# Reading an antibody interface on a bacterial transporter

The target is a bacterial protein described as a transporter, and the sequence used here may be just one domain of it. The site is mostly helical, with some loop residues, and presents a mixture of aromatic, aliphatic, polar and charged side chains.

Target sequence: MSEKQSADPMHGMTLEKILQALVEHFGWPELGRRIAIRCFNHEPSIKSSLVFLRRTPWARSQVEALFVEMKTRPQRPAAKDERPRLFVPKPR

The binder is an antibody Fv, starting from: VH: EVQLVQSGAEVKKPGESLKISCKGSGYTFTKYWMGWVRQMPGKGLEWMGYIIPSIDLTRYSEKFKVQVTISADKSISTAYLQWSSLKASDTAMYYCARNQKIPFRSPTFAVWGQGTLVTVSS VL: DIVMTQTPLSLSVTPGQPASISCRSSQSLLSDYGDSLLHWYLQKPGQSPQLLIYEASNRFSGVPDRFSGSGSGTDFTLKISRVEAEDVGVYYCMQNLGESWTFGQGTKVEIK

Folding the sequences together gives this model.
Amino acid sequence: MSEKQSADPMHGMTLEKILQALVEHFGWPELGRRIAIRCFNHEPSIKSSLVFLRRTPWARSQVEALFVEMKTRPQRPAAKDERPRLFVPKPR
Amino acid sequence: EVQLVQSGAEVKKPGESLKISCKGSGYTFTKYWMGWVRQMPGKGLEWMGYIIPSIDLTRYSEKFKVQVTISADKSISTAYLQWSSLKASDTAMYYCARNQKIPFRSPTFAVWGQGTLVTVSS
Amino acid sequence: DIVMTQTPLSLSVTPGQPASISCRSSQSLLSDYGDSLLHWYLQKPGQSPQLLIYEASNRFSGVPDRFSGSGSGTDFTLKISRVEAEDVGVYYCMQNLGESWTFGQGTKVEIK
């Protein structure tokens, strides 16, 4: 029986690589919305965010959690994709 | 409303294992953290650690990191605190606590379970 | 670990009178953004702890305005402007800046 690979998405990832991946995927505005910390919302940059995150375990934990969520969620819920909806169904 | 309901009181002997639980309801379990706090009889509060259920990430107080295991089962919105071999000195009240989420603020324990009294005696 | 030292350890107060509790940390609790990561809890007799003040001076939802927190760095104070019977219990300061989060030893407040 082949083992289902339960690879830890953070295996081999530095905090910098994790942060780069999140910024590339979400962009700063959306990342700052999902994780409401000042370094993502006030003049954000990789460099300044790394300084803060390396010194702040509780903030770093949130970044790691979002990264794992991004890597382990195979697709978004069916309620939304990139294309705009033309109309909203009426409630019954 | 947000509630944390802990498992019932336990009376155990030294050397026995134990797993106590904390079930969260009224919120999305995986969007918050769960901490554990010990209170020995007549003593103050001691932070034991927390778990971030979404990634199974735990952080322990230095005092407790080899004494207990913190875990969670996301499918039933439940966090656990576990001993492999209880000692009499583990006799205490154990609280679970969930953080609050306020933009730009650190996580702070704001919702508390009712506590689980663990008594370990021969 | 960051050691949190409370004074006094016990306080007996006449109803309606003010009370003041001090908490000192072994190192600064200022974050990189200037927030003080110091919190206050009350544990009433027979109850779970409850959050009163977060980040030194912010009252948690539903906490009466007779409770106020102040201080920065290493020295913090919780004040109760007029103590009421329902305010009895043990007050704890707590920090969440460090790798391990720590509580003070507690201050028991009683009514005379």

Binder residues are marked HC (heavy chain) or LC (light chain) and numbered sequentially along each chain; unmarked residues belong to the target. Every structure and binding outcome here is computed, not measured. Each mutant is built from, and compared with, the best design so far, called the working design.

## 1. HC I55L and LC Y33N

These edits exchange isoleucine for its isomer in CDR-H2 and tyrosine for a small amide in CDR-L1. The starting design cannot be placed reliably on the target, so the old contacts are unknown. The pair appears detrimental to predicted binding and is dropped. The mutant's placement is also uncertain, leaving no structural explanation.

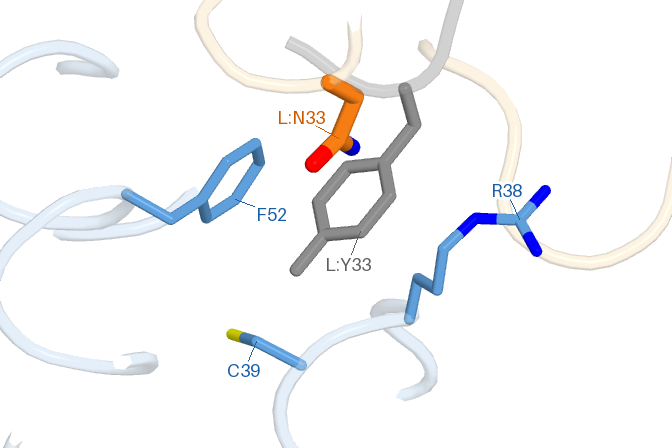
LC Y33N with target Arg38, Cys39 and Phe52; close-ups show the old side chain in gray, the new one in orange and target residues in blue. Throughout, dashed lines are the polar contacts of just the one model drawn; the text goes by what most predictions agree on, which may be fewer bonds.

## 2. LC D32Y and LC L37Y

Tyrosines replace an aspartate and a leucine in CDR-L1, whose contacts are likewise unknown. In predicted binding, the advantage goes to the mutant by a wide margin, and it becomes the working design.

A well-defined complex emerges, with LC Tyr32 against Val51 and LC Tyr37 against Thr56 and Trp58. The rings plausibly supply broad packing surfaces, though we cannot divide the credit between them.

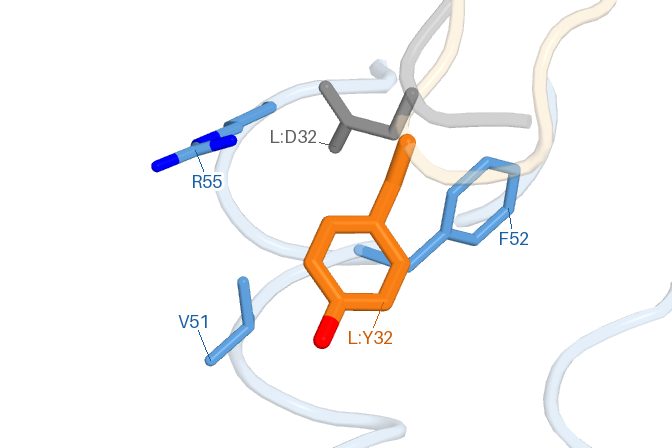
LC D32Y with target Val51, Phe52 and Arg55.

## 3. LC Y33D

LC Tyr33, in CDR-L1, lies against Arg38, Cys39 and Phe52. Modelling an aspartate here suggests poorer binding, so the tyrosine stays. LC Asp33 forms a salt bridge with Arg38 and still meets Phe52, but loses Cys39. The new charge pair apparently does not repay the loss of the ring.

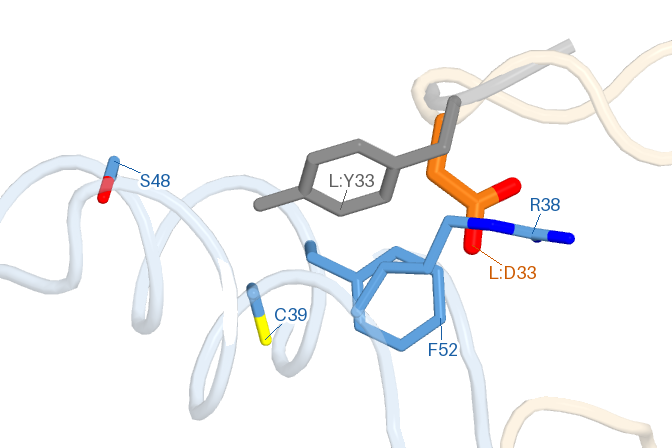
LC Y33D with target Arg38, Cys39, Ser48 and Phe52.

## 4. HC Y50R and LC L97I

HC Tyr50, in CDR-H2, rests on Ser61 and hydrogen-bonds to it, while LC Leu97, in CDR-L3, grazes Arg55 and Pro57. The double mutant is predicted to bind far worse and is set aside.

HC Arg50 keeps the hydrogen bond without the packing, and LC Ile97 just brushes Pro57. The binder shifts, and LC Tyr37 leaves Thr56. Trading a rigid ring for a flexible cation is a plausible cause, but neither edit is tested alone.

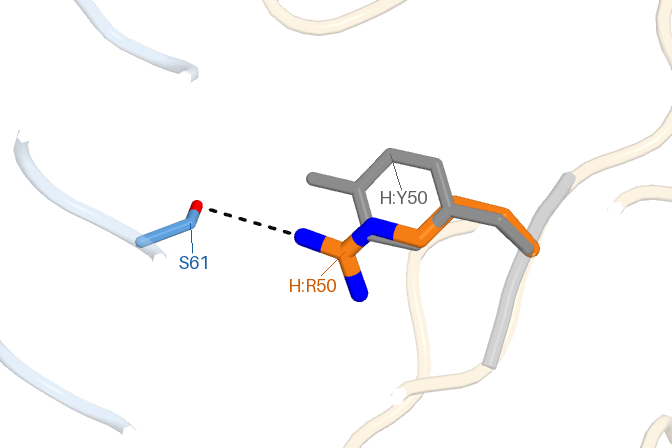
HC Y50R with target Ser61, the old binder laid onto the new pose.

## 5. HC S54Q and LC Y37V

HC Ser54, in CDR-H2, has no consistent partner, whereas LC Tyr37 meets Thr56 and Trp58. With both edits in place, the binder is expected to underperform the working design badly, and neither is kept.

HC Gln54 only skims Glu69, LC Val37 makes no lasting contact, and the binder moves. The cost could come from either edit or from their combination.

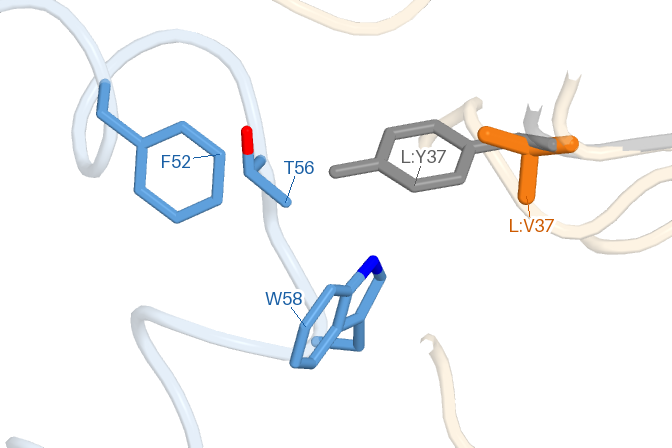
LC Y37V with target Phe52, Thr56 and Trp58.

## 6. HC S106N

HC Ser106, in CDR-H3, sits against Trp58. With asparagine here, predicted affinity is lower than the working design's, so serine remains. HC Asn106 still touches Trp58, but the binder repositions and LC Tyr37 loses Thr56 and Trp58. The larger amide may not fit without displacing its surroundings.

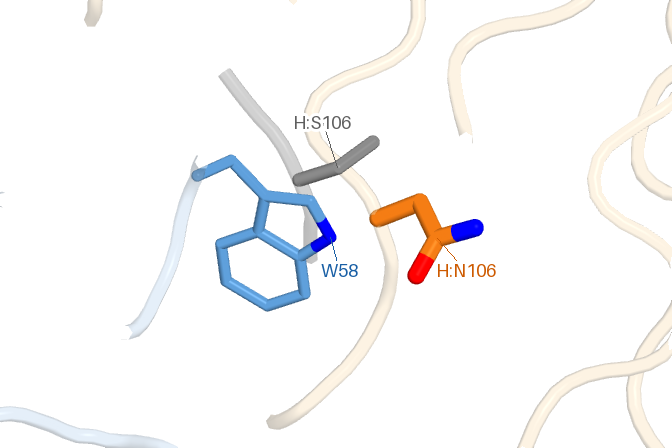
HC S106N with target Trp58.

## 7. HC I55F

HC Ile55, in CDR-H2, contacts Ala65 and Val68. Replacing it with phenylalanine appears inconsequential for predicted binding, and the working design stands. The ring meets Ala65 and Glu69 but gives up Val68, perhaps a roughly even trade.

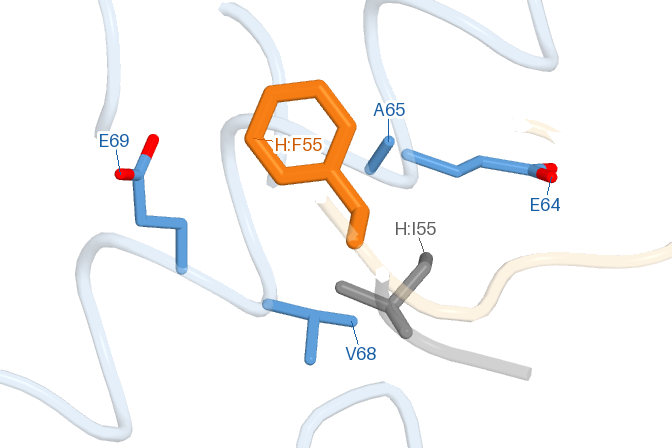
HC I55F with target Glu64, Ala65, Val68 and Glu69.

## 8. LC G98M

LC Gly98, in CDR-L3, makes glancing contact with Pro57. Against the methionine mutant, the predicted advantage goes to the working design. LC Met98 touches Pro57 just as lightly, and LC Tyr37 loses Thr56. The added bulk gains no real packing and may disturb a loop shape that glycine allows.

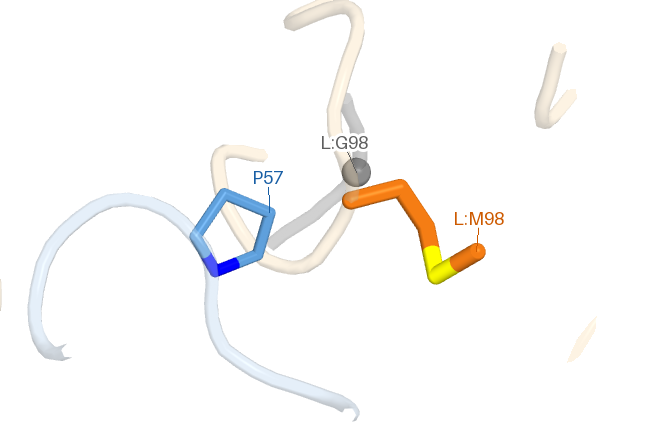
LC G98M with target Pro57.

## 9. HC P107W

HC Pro107, in CDR-H3, lies against Trp58. Modelling tryptophan in its place suggests much poorer binding, and the edit is rejected. The binder can no longer be placed with confidence, so there are no new contacts to read. Extra bulk or the loss of proline's backbone constraint could be responsible.

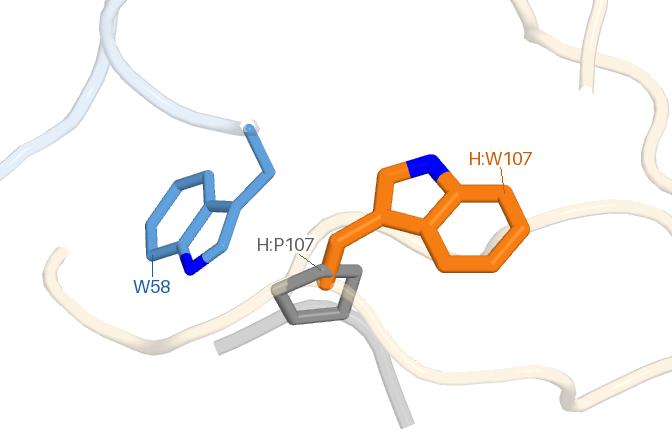
HC P107W with target Trp58.

## 10. HC D56G

HC Asp56, in CDR-H2, makes no persistent contact with the target. The glycine mutant is predicted to bind far better and becomes the working design.

HC Gly56 has no regular partner either, so contacts do not explain the gain. Glycine may let the loop adopt a more comfortable shape, or removing a negative charge may ease its approach to the helix carrying Glu64 and Glu69.

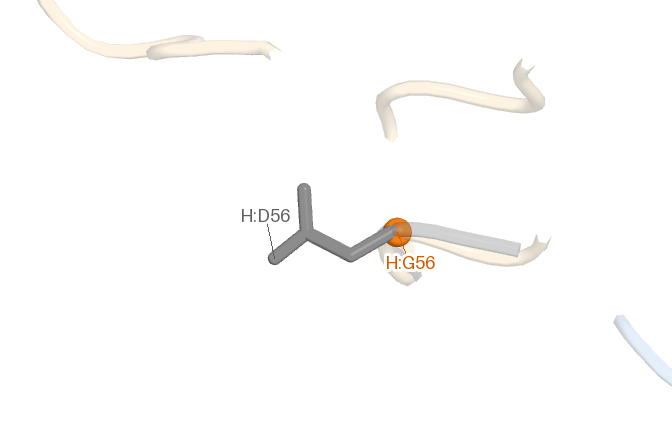
HC D56G, with no target residue close enough to be drawn.

## 11. LC D35G

LC Asp35, in CDR-L1, forms a salt bridge with Arg38. With glycine in place, the binder is predicted to underperform the working design, so aspartate is retained. LC Gly35 has no stable contact, and the missing charge pair is the likely cost. Unlike HC Asp56, this aspartate has a partner to lose.

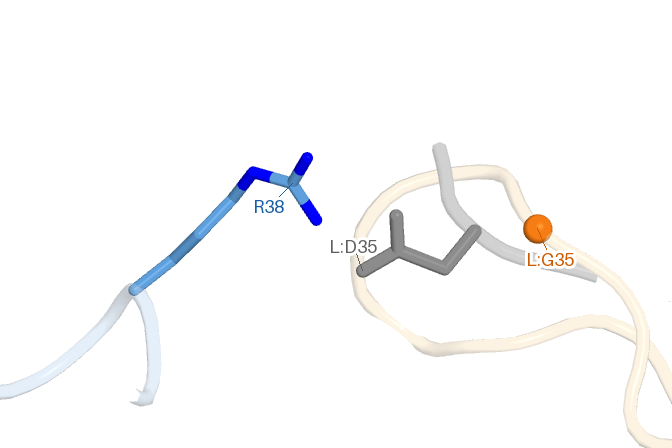
LC D35G with target Arg38.

## 12. HC P107V

Valine now replaces HC Pro107, the proline resting on Trp58. Computed affinity is far lower than the working design's, and proline stays.

HC Val107 still meets Trp58, and LC Trp101 even gains contact with it, so lost partners cannot explain the result. Since both tryptophan and the similarly sized valine fare badly, proline's ring shape or its hold on the backbone probably matters.

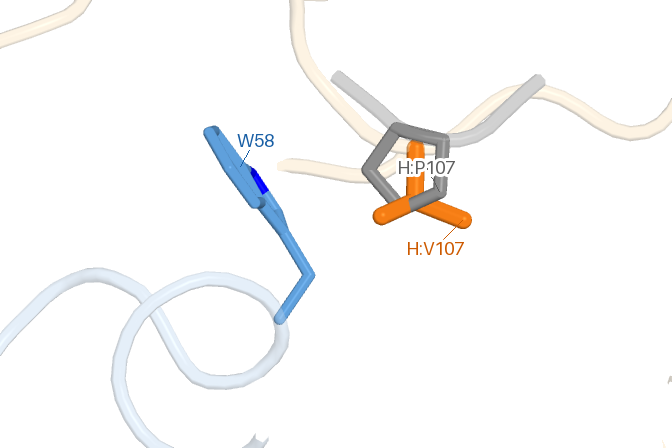
HC P107V with target Trp58.

## 13. HC L57D

HC Leu57, in CDR-H2, leans on Glu64. Changing it to aspartate appears strongly detrimental to predicted binding, and the edit is discarded. HC Asp57 puts a negative charge beside Glu64, and HC Tyr50 loses its packing against Ser61. Repulsion probably compounds the loss of nonpolar surface.

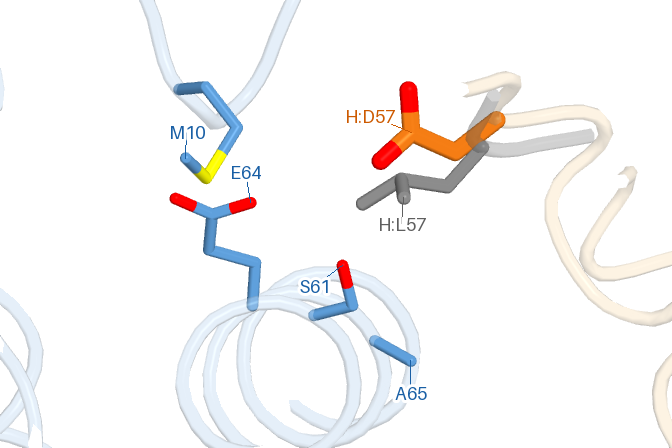
HC L57D with target Met10, Ser61, Glu64 and Ala65.

## 14. LC L97Y

LC Leu97 lightly touches Arg55 and Pro57. The tyrosine mutant and the working design roughly tie in predicted binding, so leucine is kept. LC Tyr97 brushes Arg55, Thr56 and Pro57, contacts that seem too slight to matter.

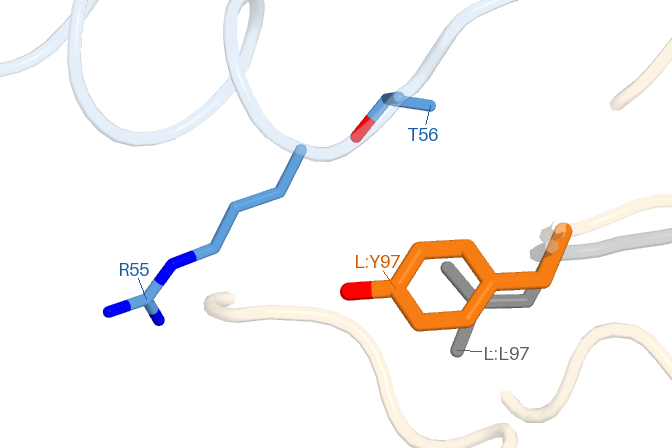
LC L97Y with target Arg55 and Thr56.

## 15. HC I55V

This edit trims a carbon from HC Ile55, which sits on Ala65 and Val68. Modelling suggests better binding, and the mutant becomes the working design. HC Val55 keeps those partners and adds Glu69. The compact side chain may settle closer to the helix, reaching Glu69 without sacrificing Val68 as phenylalanine does.

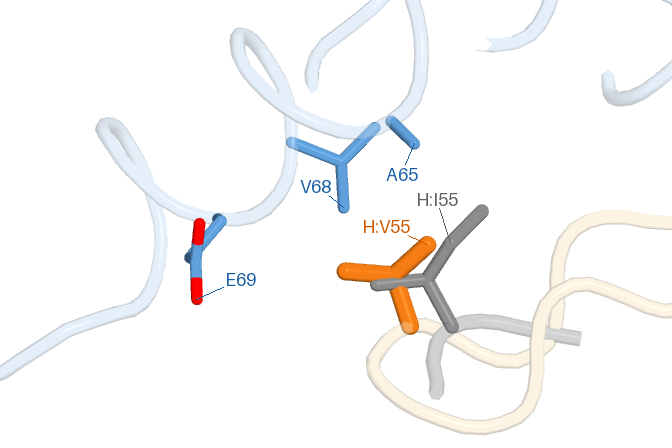
HC I55V with target Ala65, Val68 and Glu69.

## 16. LC Y37S

Serine replaces LC Tyr37, which rests against Thr56 and Trp58. The mutant is predicted to bind about as well as the working design, which is retained.

LC Ser37 makes no consistent contact, so the ring's packing seems dispensable in this background. That cautions against crediting this position for mutant 2 or blaming it for mutant 5.

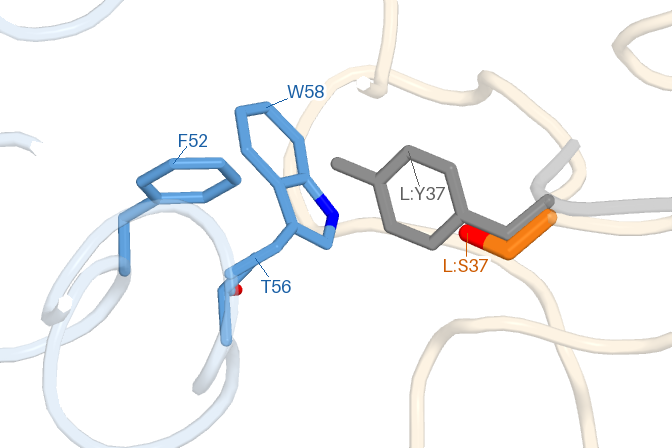
LC Y37S with target Phe52, Thr56 and Trp58.

## The resulting design

The best design overall is mutant 15, carrying LC D32Y, LC L37Y, HC D56G and HC I55V. It is predicted to bind far better than the start, with a confidently modelled interface.

Final sequence: VH: EVQLVQSGAEVKKPGESLKISCKGSGYTFTKYWMGWVRQMPGKGLEWMGYIIPSVGLTRYSEKFKVQVTISADKSISTAYLQWSSLKASDTAMYYCARNQKIPFRSPTFAVWGQGTLVTVSS VL: DIVMTQTPLSLSVTPGQPASISCRSSQSLLSYYGDSYLHWYLQKPGQSPQLLIYEASNRFSGVPDRFSGSGSGTDFTLKISRVEAEDVGVYYCMQNLGESWTFGQGTKVEIK

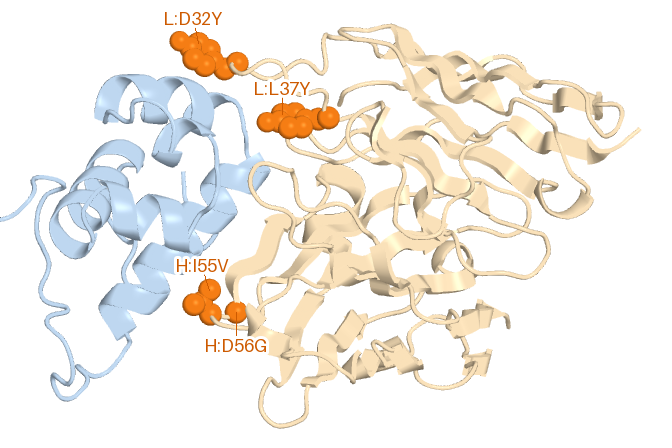
The whole final complex, with the target in pale blue, the binder in pale orange and side chains that differ from the start as orange spheres.

## What this target wants from a binder

Around Trp58, the predictions favor a small serine at HC 106 and, strongly, proline at HC 107. Around Arg38, they favor an aromatic ring at LC 33 and an acidic partner at LC 35. The tyrosines at LC 32 and LC 37 are favored as a pair, although LC 37 tolerates serine.

Along the helix from Ser61 to Glu69, the preferred CDR-H2 has a compact valine at HC 55, glycine at HC 56 and nonpolar leucine at HC 57. Tyrosine at HC 50 also seems worth keeping, on less direct evidence.

Other modelled contacts go untested. These include HC Trp33 on Trp58, Ser61 and Gln62; HC Ile52 on Ser61 and Ala65; HC Phe104 on Ala36, Ile37, Arg38 and Asn41; and the salt bridge from LC Glu99 to Arg60.

The predictions argue against aspartate at HC 56, HC 57 or LC 33, against extra bulk at HC 106 or LC 98, and against replacing HC Pro107, even with a residue that preserves its contact.